Side-chain changes in a nanobody against a Rhizobium DUF982 protein

The target was a DUF982 domain-containing protein from Rhizobium: MTIFEKPIQPRDFRCLSLAVMSWYRHFGIKVGEHDSQILCSAAIQLFNDGTTDVEALTAGLLEMFPAPDLLKINAPTSQSIH

The starting nanobody, numbered sequentially along the chain, was: EVQLLESGGGEVQPGGSLRLSCAASGFTSRPLFMSWYRQAPGKQREWVSTILISGETHYAESVKGRFTISRDNAKNTLYLQMSSLRAEDTAVYYCAAQALVYDDDDPDDPEFPDYWGQGTLVTVKP

Every structure and binding outcome here was computed, and none was measured.

The first variant combined F33L in CDR1 with I53T in CDR2 and was disfavored by the calculation. In the parent sequence, F33 lay against target F13, and I53 against target E33, S36, Q37 and C40. The variant could not be placed reliably. Both changes removed nonpolar surface, a plausible cost, but their effects could not be separated.

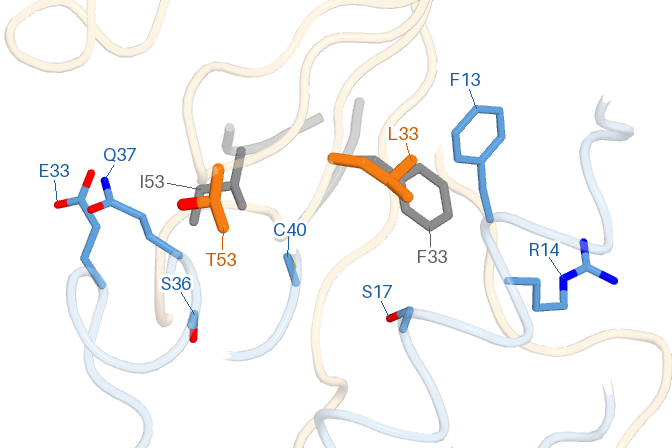
F33L and I53T near target F13, E33, Q37 and C40, with old side chains gray, new ones orange and target residues blue. These views use one predicted model apiece and draw its polar contacts as dashes; the description keeps to bonds found in a majority of the models.

E56R with Y102F was expected to give a weaker binder. Binder E56 had only grazed target I44, as Y102 had target R25. Such light contacts did not explain the result, and the variant's binding geometry was uncertain.

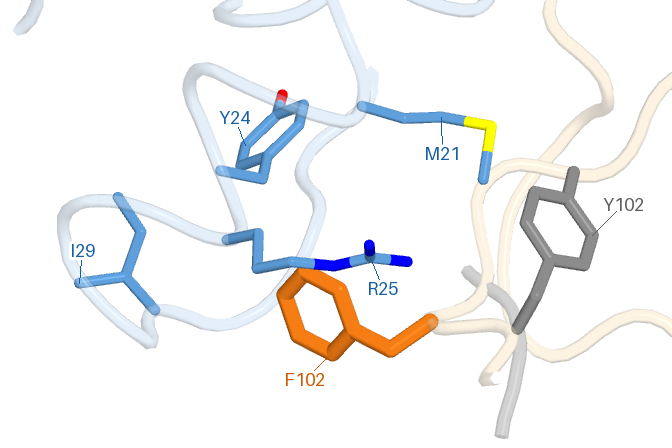
Y102F beside target M21, Y24, R25 and I29.

E111Y, in CDR3, was predicted to be deleterious. The glutamate had made a backbone hydrogen bond with target R14, whereas the tyrosine merely brushed target M21. A new contact between binder Y102 and target K30 apparently did not compensate.

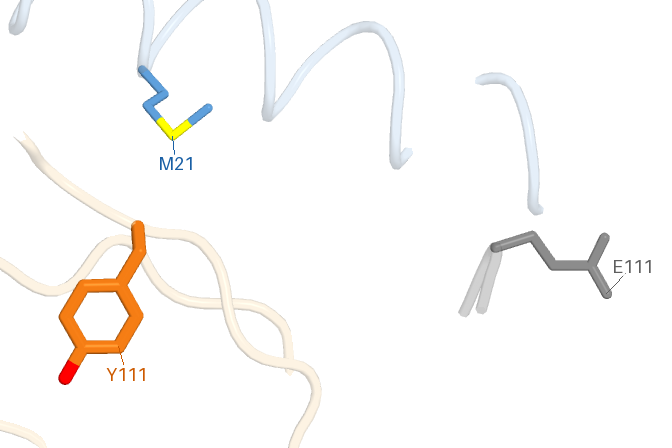
E111Y near target M21, with the old binder laid onto the new pose.

The calculation disfavored the combination of E56L, Q98L and E111D. Previously, binder E56 and Q98 had lightly touched target I44 and S17, respectively, and E111 had its backbone bond with target R14. No dependable complex emerged, and no single change could be blamed.

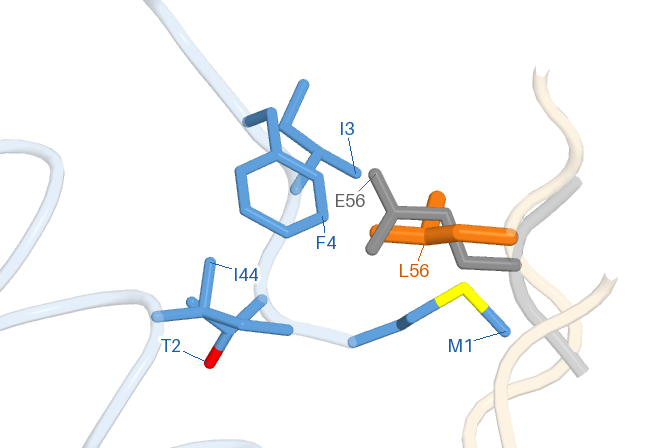
E56L near target residues M1 to F4 and I44.

P110S with F112V, both in CDR3, was predicted to be beneficial. P110 had lacked a stable partner and F112 had scarcely reached target R14. Now S110 rested on target M21 and V112 on target S17 and L18. Binder F33 also gained target L16, C40 and I44, although L52 and H58 lost target F13. A more flexible, less bulky loop may have settled closer to the helix. This variant became the parent sequence.

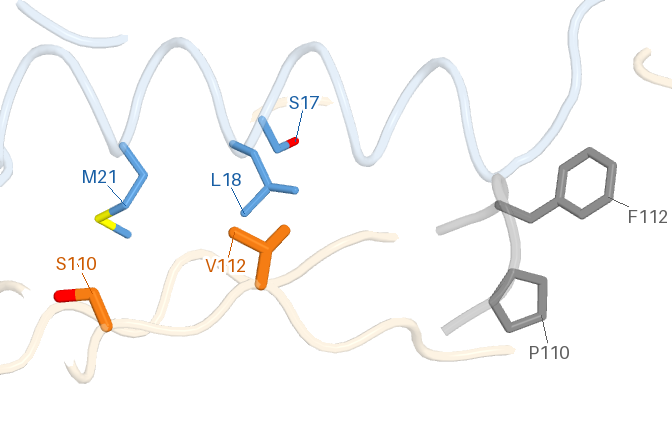
P110S and F112V near target S17, L18 and M21, with the old binder laid onto the new pose.

The variant carrying R30D and S54Y was expected to be a weaker binder. R30 in CDR1 had formed a salt bridge with target E33, and aspartate put two negative charges together instead. Binder Y54 met target E33, H34 and Q37, while I53 lost target S36 and C40. Repulsion and crowding could both have contributed.

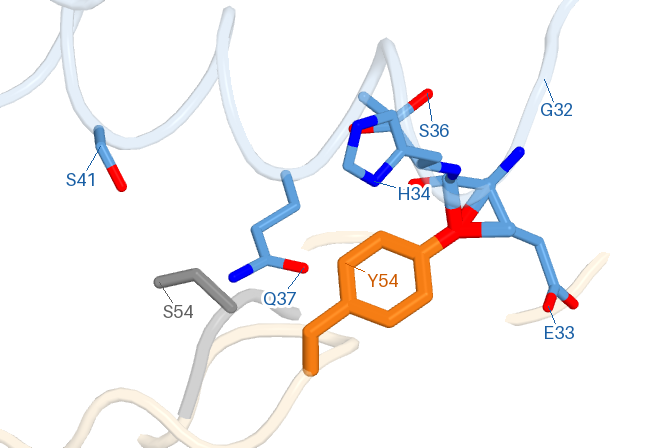
S54Y near target E33, H34, Q37 and S41.

S54F alone was disfavored by the calculation. The CDR2 serine had sat at the edge of target Q37 and S41. Phenylalanine leaned on Q37, and binder L100 gained target S17, but I53 again lost target S36. A ring here seemed to disturb its neighbor.

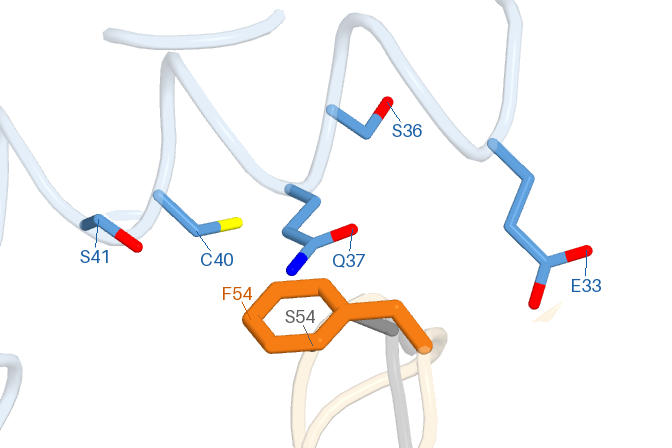
S54F near target S36, Q37 and S41, with the old binder laid onto the new pose.

F33P was predicted to be strongly deleterious. The binder's phenylalanine had spanned target F13, L16, C40 and I44, and the variant had no reliable placement. Proline probably could not cover this hydrophobic patch, and it may also have distorted the CDR1 backbone.

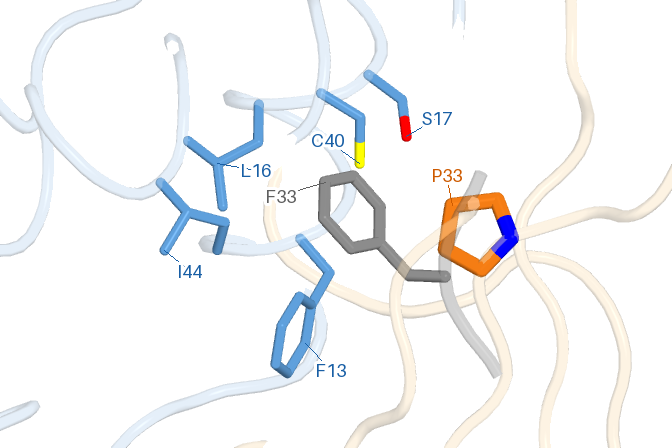
F33P near target F13, L16, C40 and I44, with the variant laid onto the earlier pose.

Together, S54Y, Q98Y and S110L were expected to weaken binding. The nanobody shifted, with Y54 hydrogen-bonding to the backbone of target T2 and touching Q37, C40 and I44. Binder position 98 moved from target F13 to R14, and position 110 from target M21 to R11 and R14. Despite gains elsewhere, binder F33 and L52 both lost target I44, suggesting that the added bulk displaced useful packing.

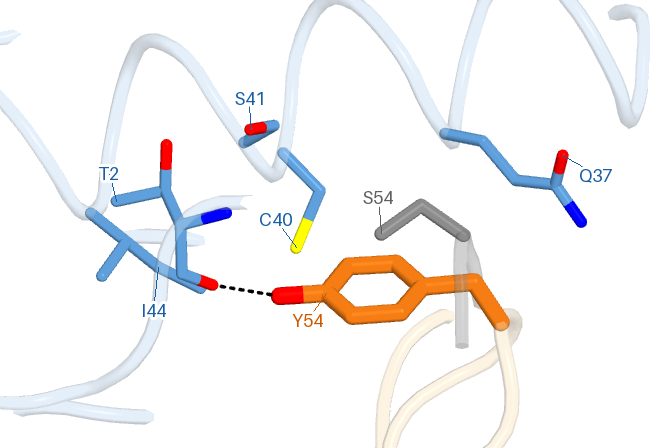
S54Y among target T2, Q37, C40 and I44.

H58Y, in CDR2, was predicted to be neutral and was not kept. The side chain exchanged target F4 for I8 and F13. Binder W47, L52 and Q98 gained contacts, but F33 lost target L16, C40 and I44, so the effects may have cancelled.

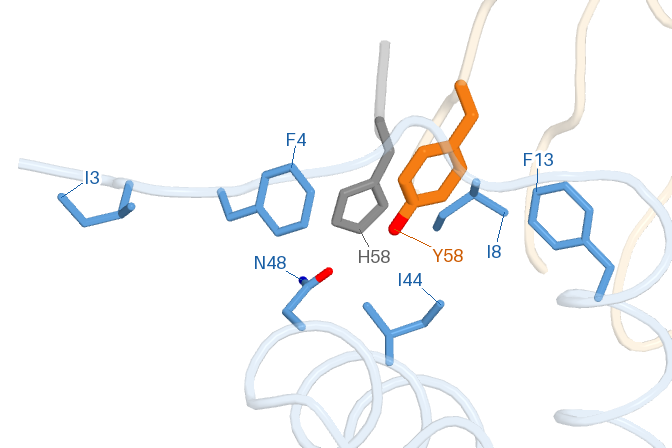
H58Y near target F4, I8, F13 and I44.

V101T with P107Q was disfavored by the calculation. Binder position 101 skimmed target M21 before and after, while position 107 lost its faint contact with target R25. The nanobody shifted, separating L32 from target V20 and F33 from target L16 and C40. The original pair may have mattered mainly for the shape of CDR3.

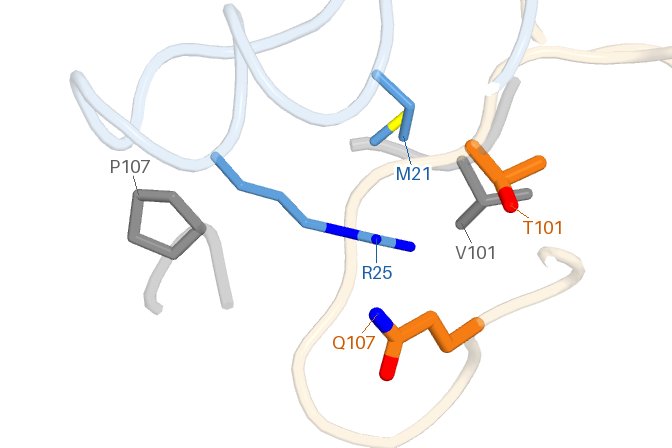
V101T and P107Q near target M21 and R25, with the old binder laid onto the new pose.

D104P, in CDR3, left predicted binding about the same, and the parent sequence stayed. A salt bridge with target K30 gave way to packing along the target loop at G28, I29 and K30. Exposed salt bridges often contribute little because water competes for the charges, so this may have been an even trade, though contacts also changed around binder F33.

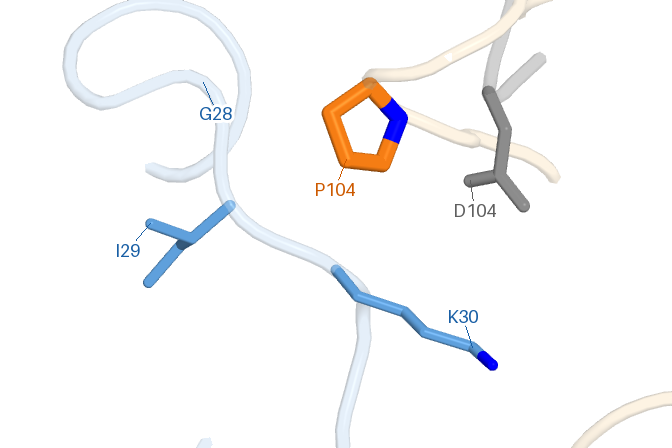
D104P beside target G28, I29 and K30.

A weaker binder was expected from L100Y. Both CDR3 side chains contacted target M21 and V31, but binder F33 lost target I44. The contacts explained little, though a larger, more polar side chain may have suited this nonpolar site less well.

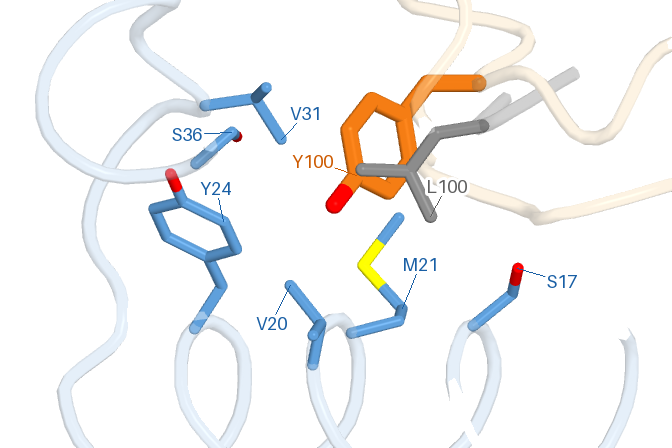
L100Y among target V20, M21, Y24 and V31.

The combination of L52H, I53R and Y102R was heavily disfavored by the calculation. Binder L52 had covered target C40 and I44, I53 the helical face from target E33 to C40, and Y102 target M21 and K30. The variant gave no trustworthy complex, perhaps because polar or charged groups had replaced so much packing surface at once.

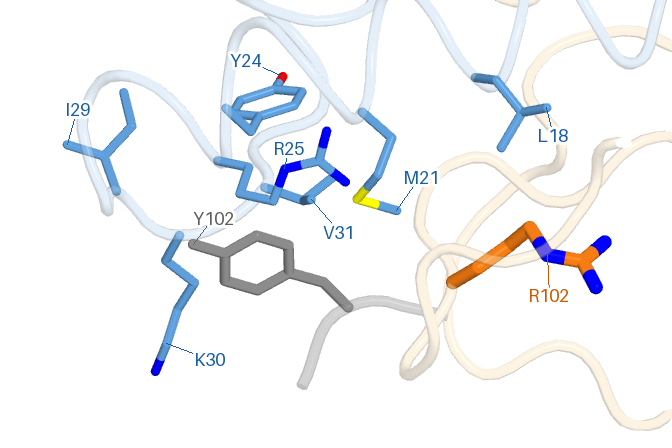
Y102R near target M21, Y24, R25 and K30, with the variant laid onto the earlier pose.

H58M was favored by the calculation and entered the parent sequence. Where histidine had touched target F4, methionine reached F13 and I44, and binder L100 gained target Y24. The flexible, nonpolar chain seemed to fit this patch without the loss of binder F33 contacts seen with tyrosine.

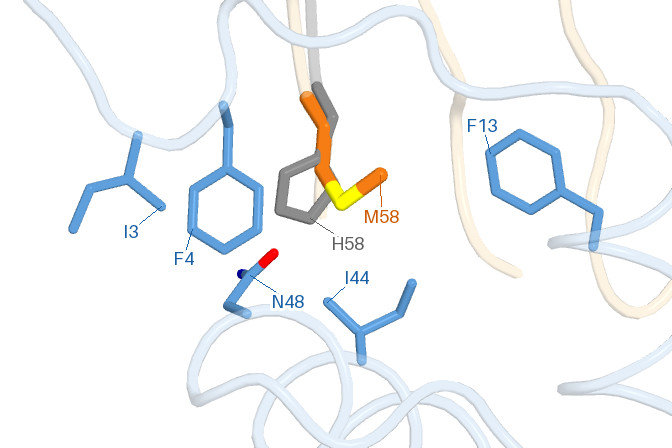
H58M near target F4, F13 and I44.

E111D on its own was expected to give a stronger binder and was carried forward. In this parent sequence the glutamate only grazed target M21, whereas aspartate formed a salt bridge with target R14. The shorter side chain presumably positioned the charge better. Its earlier appearance, with E56L and Q98L in a different background, had not tested it separately.

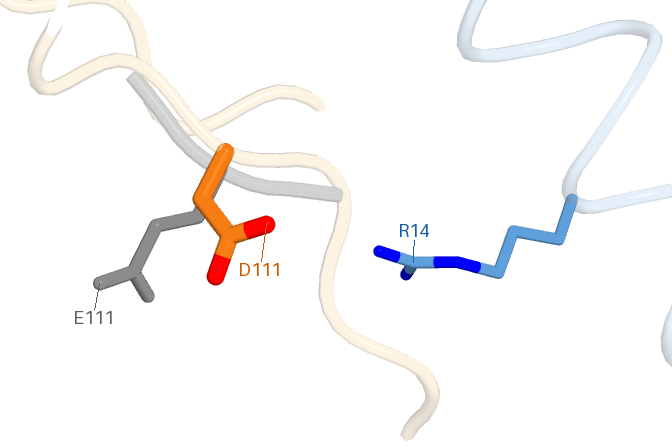
E111D beside target R14.

V112W was predicted to be highly deleterious. Valine had nestled against target R14, S17, L18 and M21, with a backbone hydrogen bond to R14. Tryptophan retained only L18 and M21, and binder S54 and E56 lost their hydrogen bonds to target S41. The large ring probably held the nanobody away from the helix.

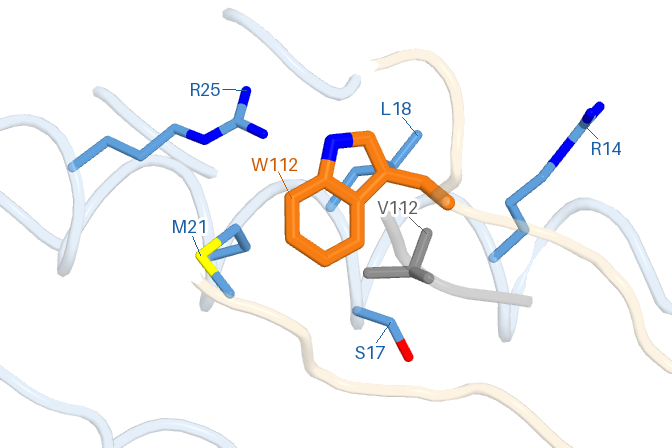
V112W near target R14, S17, L18 and M21.

R30K, D104P and V112L together were favored by the calculation, and all were kept. Binder K30 preserved the salt bridge with target E33. P104 lay along target G28, I29 and K30, where aspartate had by then made little contact, and L112 maintained the interactions of valine. Binder Y102 gained target Y24, while D111 lost its salt bridge with target R14. Better packing may have outweighed that loss, but no one change could take the credit.

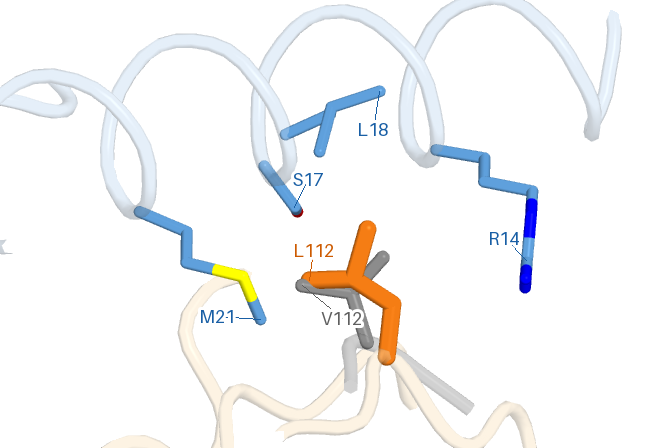
V112L near target R14, S17, L18 and M21.

That variant was the best overall and was expected to be a far stronger binder than the start. It carried R30K, H58M, D104P, P110S, E111D and F112L, and its interface was predicted with confidence.

Its sequence was: EVQLLESGGGEVQPGGSLRLSCAASGFTSKPLFMSWYRQAPGKQREWVSTILISGETMYAESVKGRFTISRDNAKNTLYLQMSSLRAEDTAVYYCAAQALVYDPDDPDDSDLPDYWGQGTLVTVKP

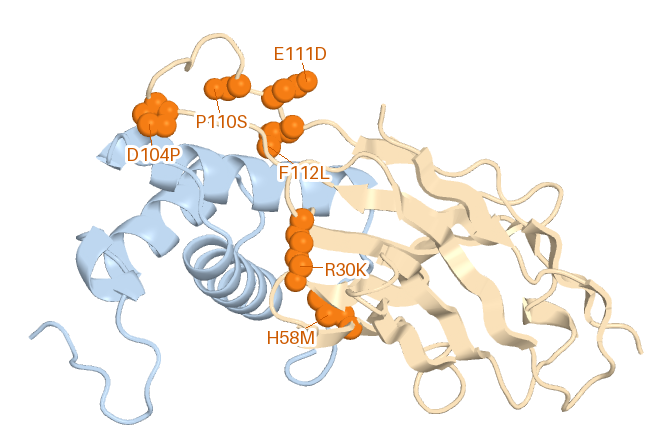
The whole final complex, with the target pale blue, the binder pale orange and side chains that differ from the start as orange spheres.

Overall, the predictions favored close nonpolar packing on the target's helices. On the patch formed by target F13, L16, C40 and I44, they favored an aromatic binder F33 supported by nonpolar L32, L52, I53 and a flexible M58. In CDR3, L100 and Y102 covered target M21, Y24 and V31, and P104 fitted the adjoining target loop. Binder position 112 did best with a medium aliphatic side chain, valine or leucine, against target S17 and L18.

Around this packing, the predictions favored a positive charge at binder position 30 facing target E33, and aspartate at 111, although its salt bridge did not persist. Small polar S54 and S110 hydrogen-bonded to target S41 and R25, respectively, and binder E56 also bonded to S41. The calculation disfavored proline at binder position 33 and aromatic rings at 54, 100, 111 and 112, as well as combinations that put a negative charge beside target E33 or polar and charged groups in place of binder L52 and I53.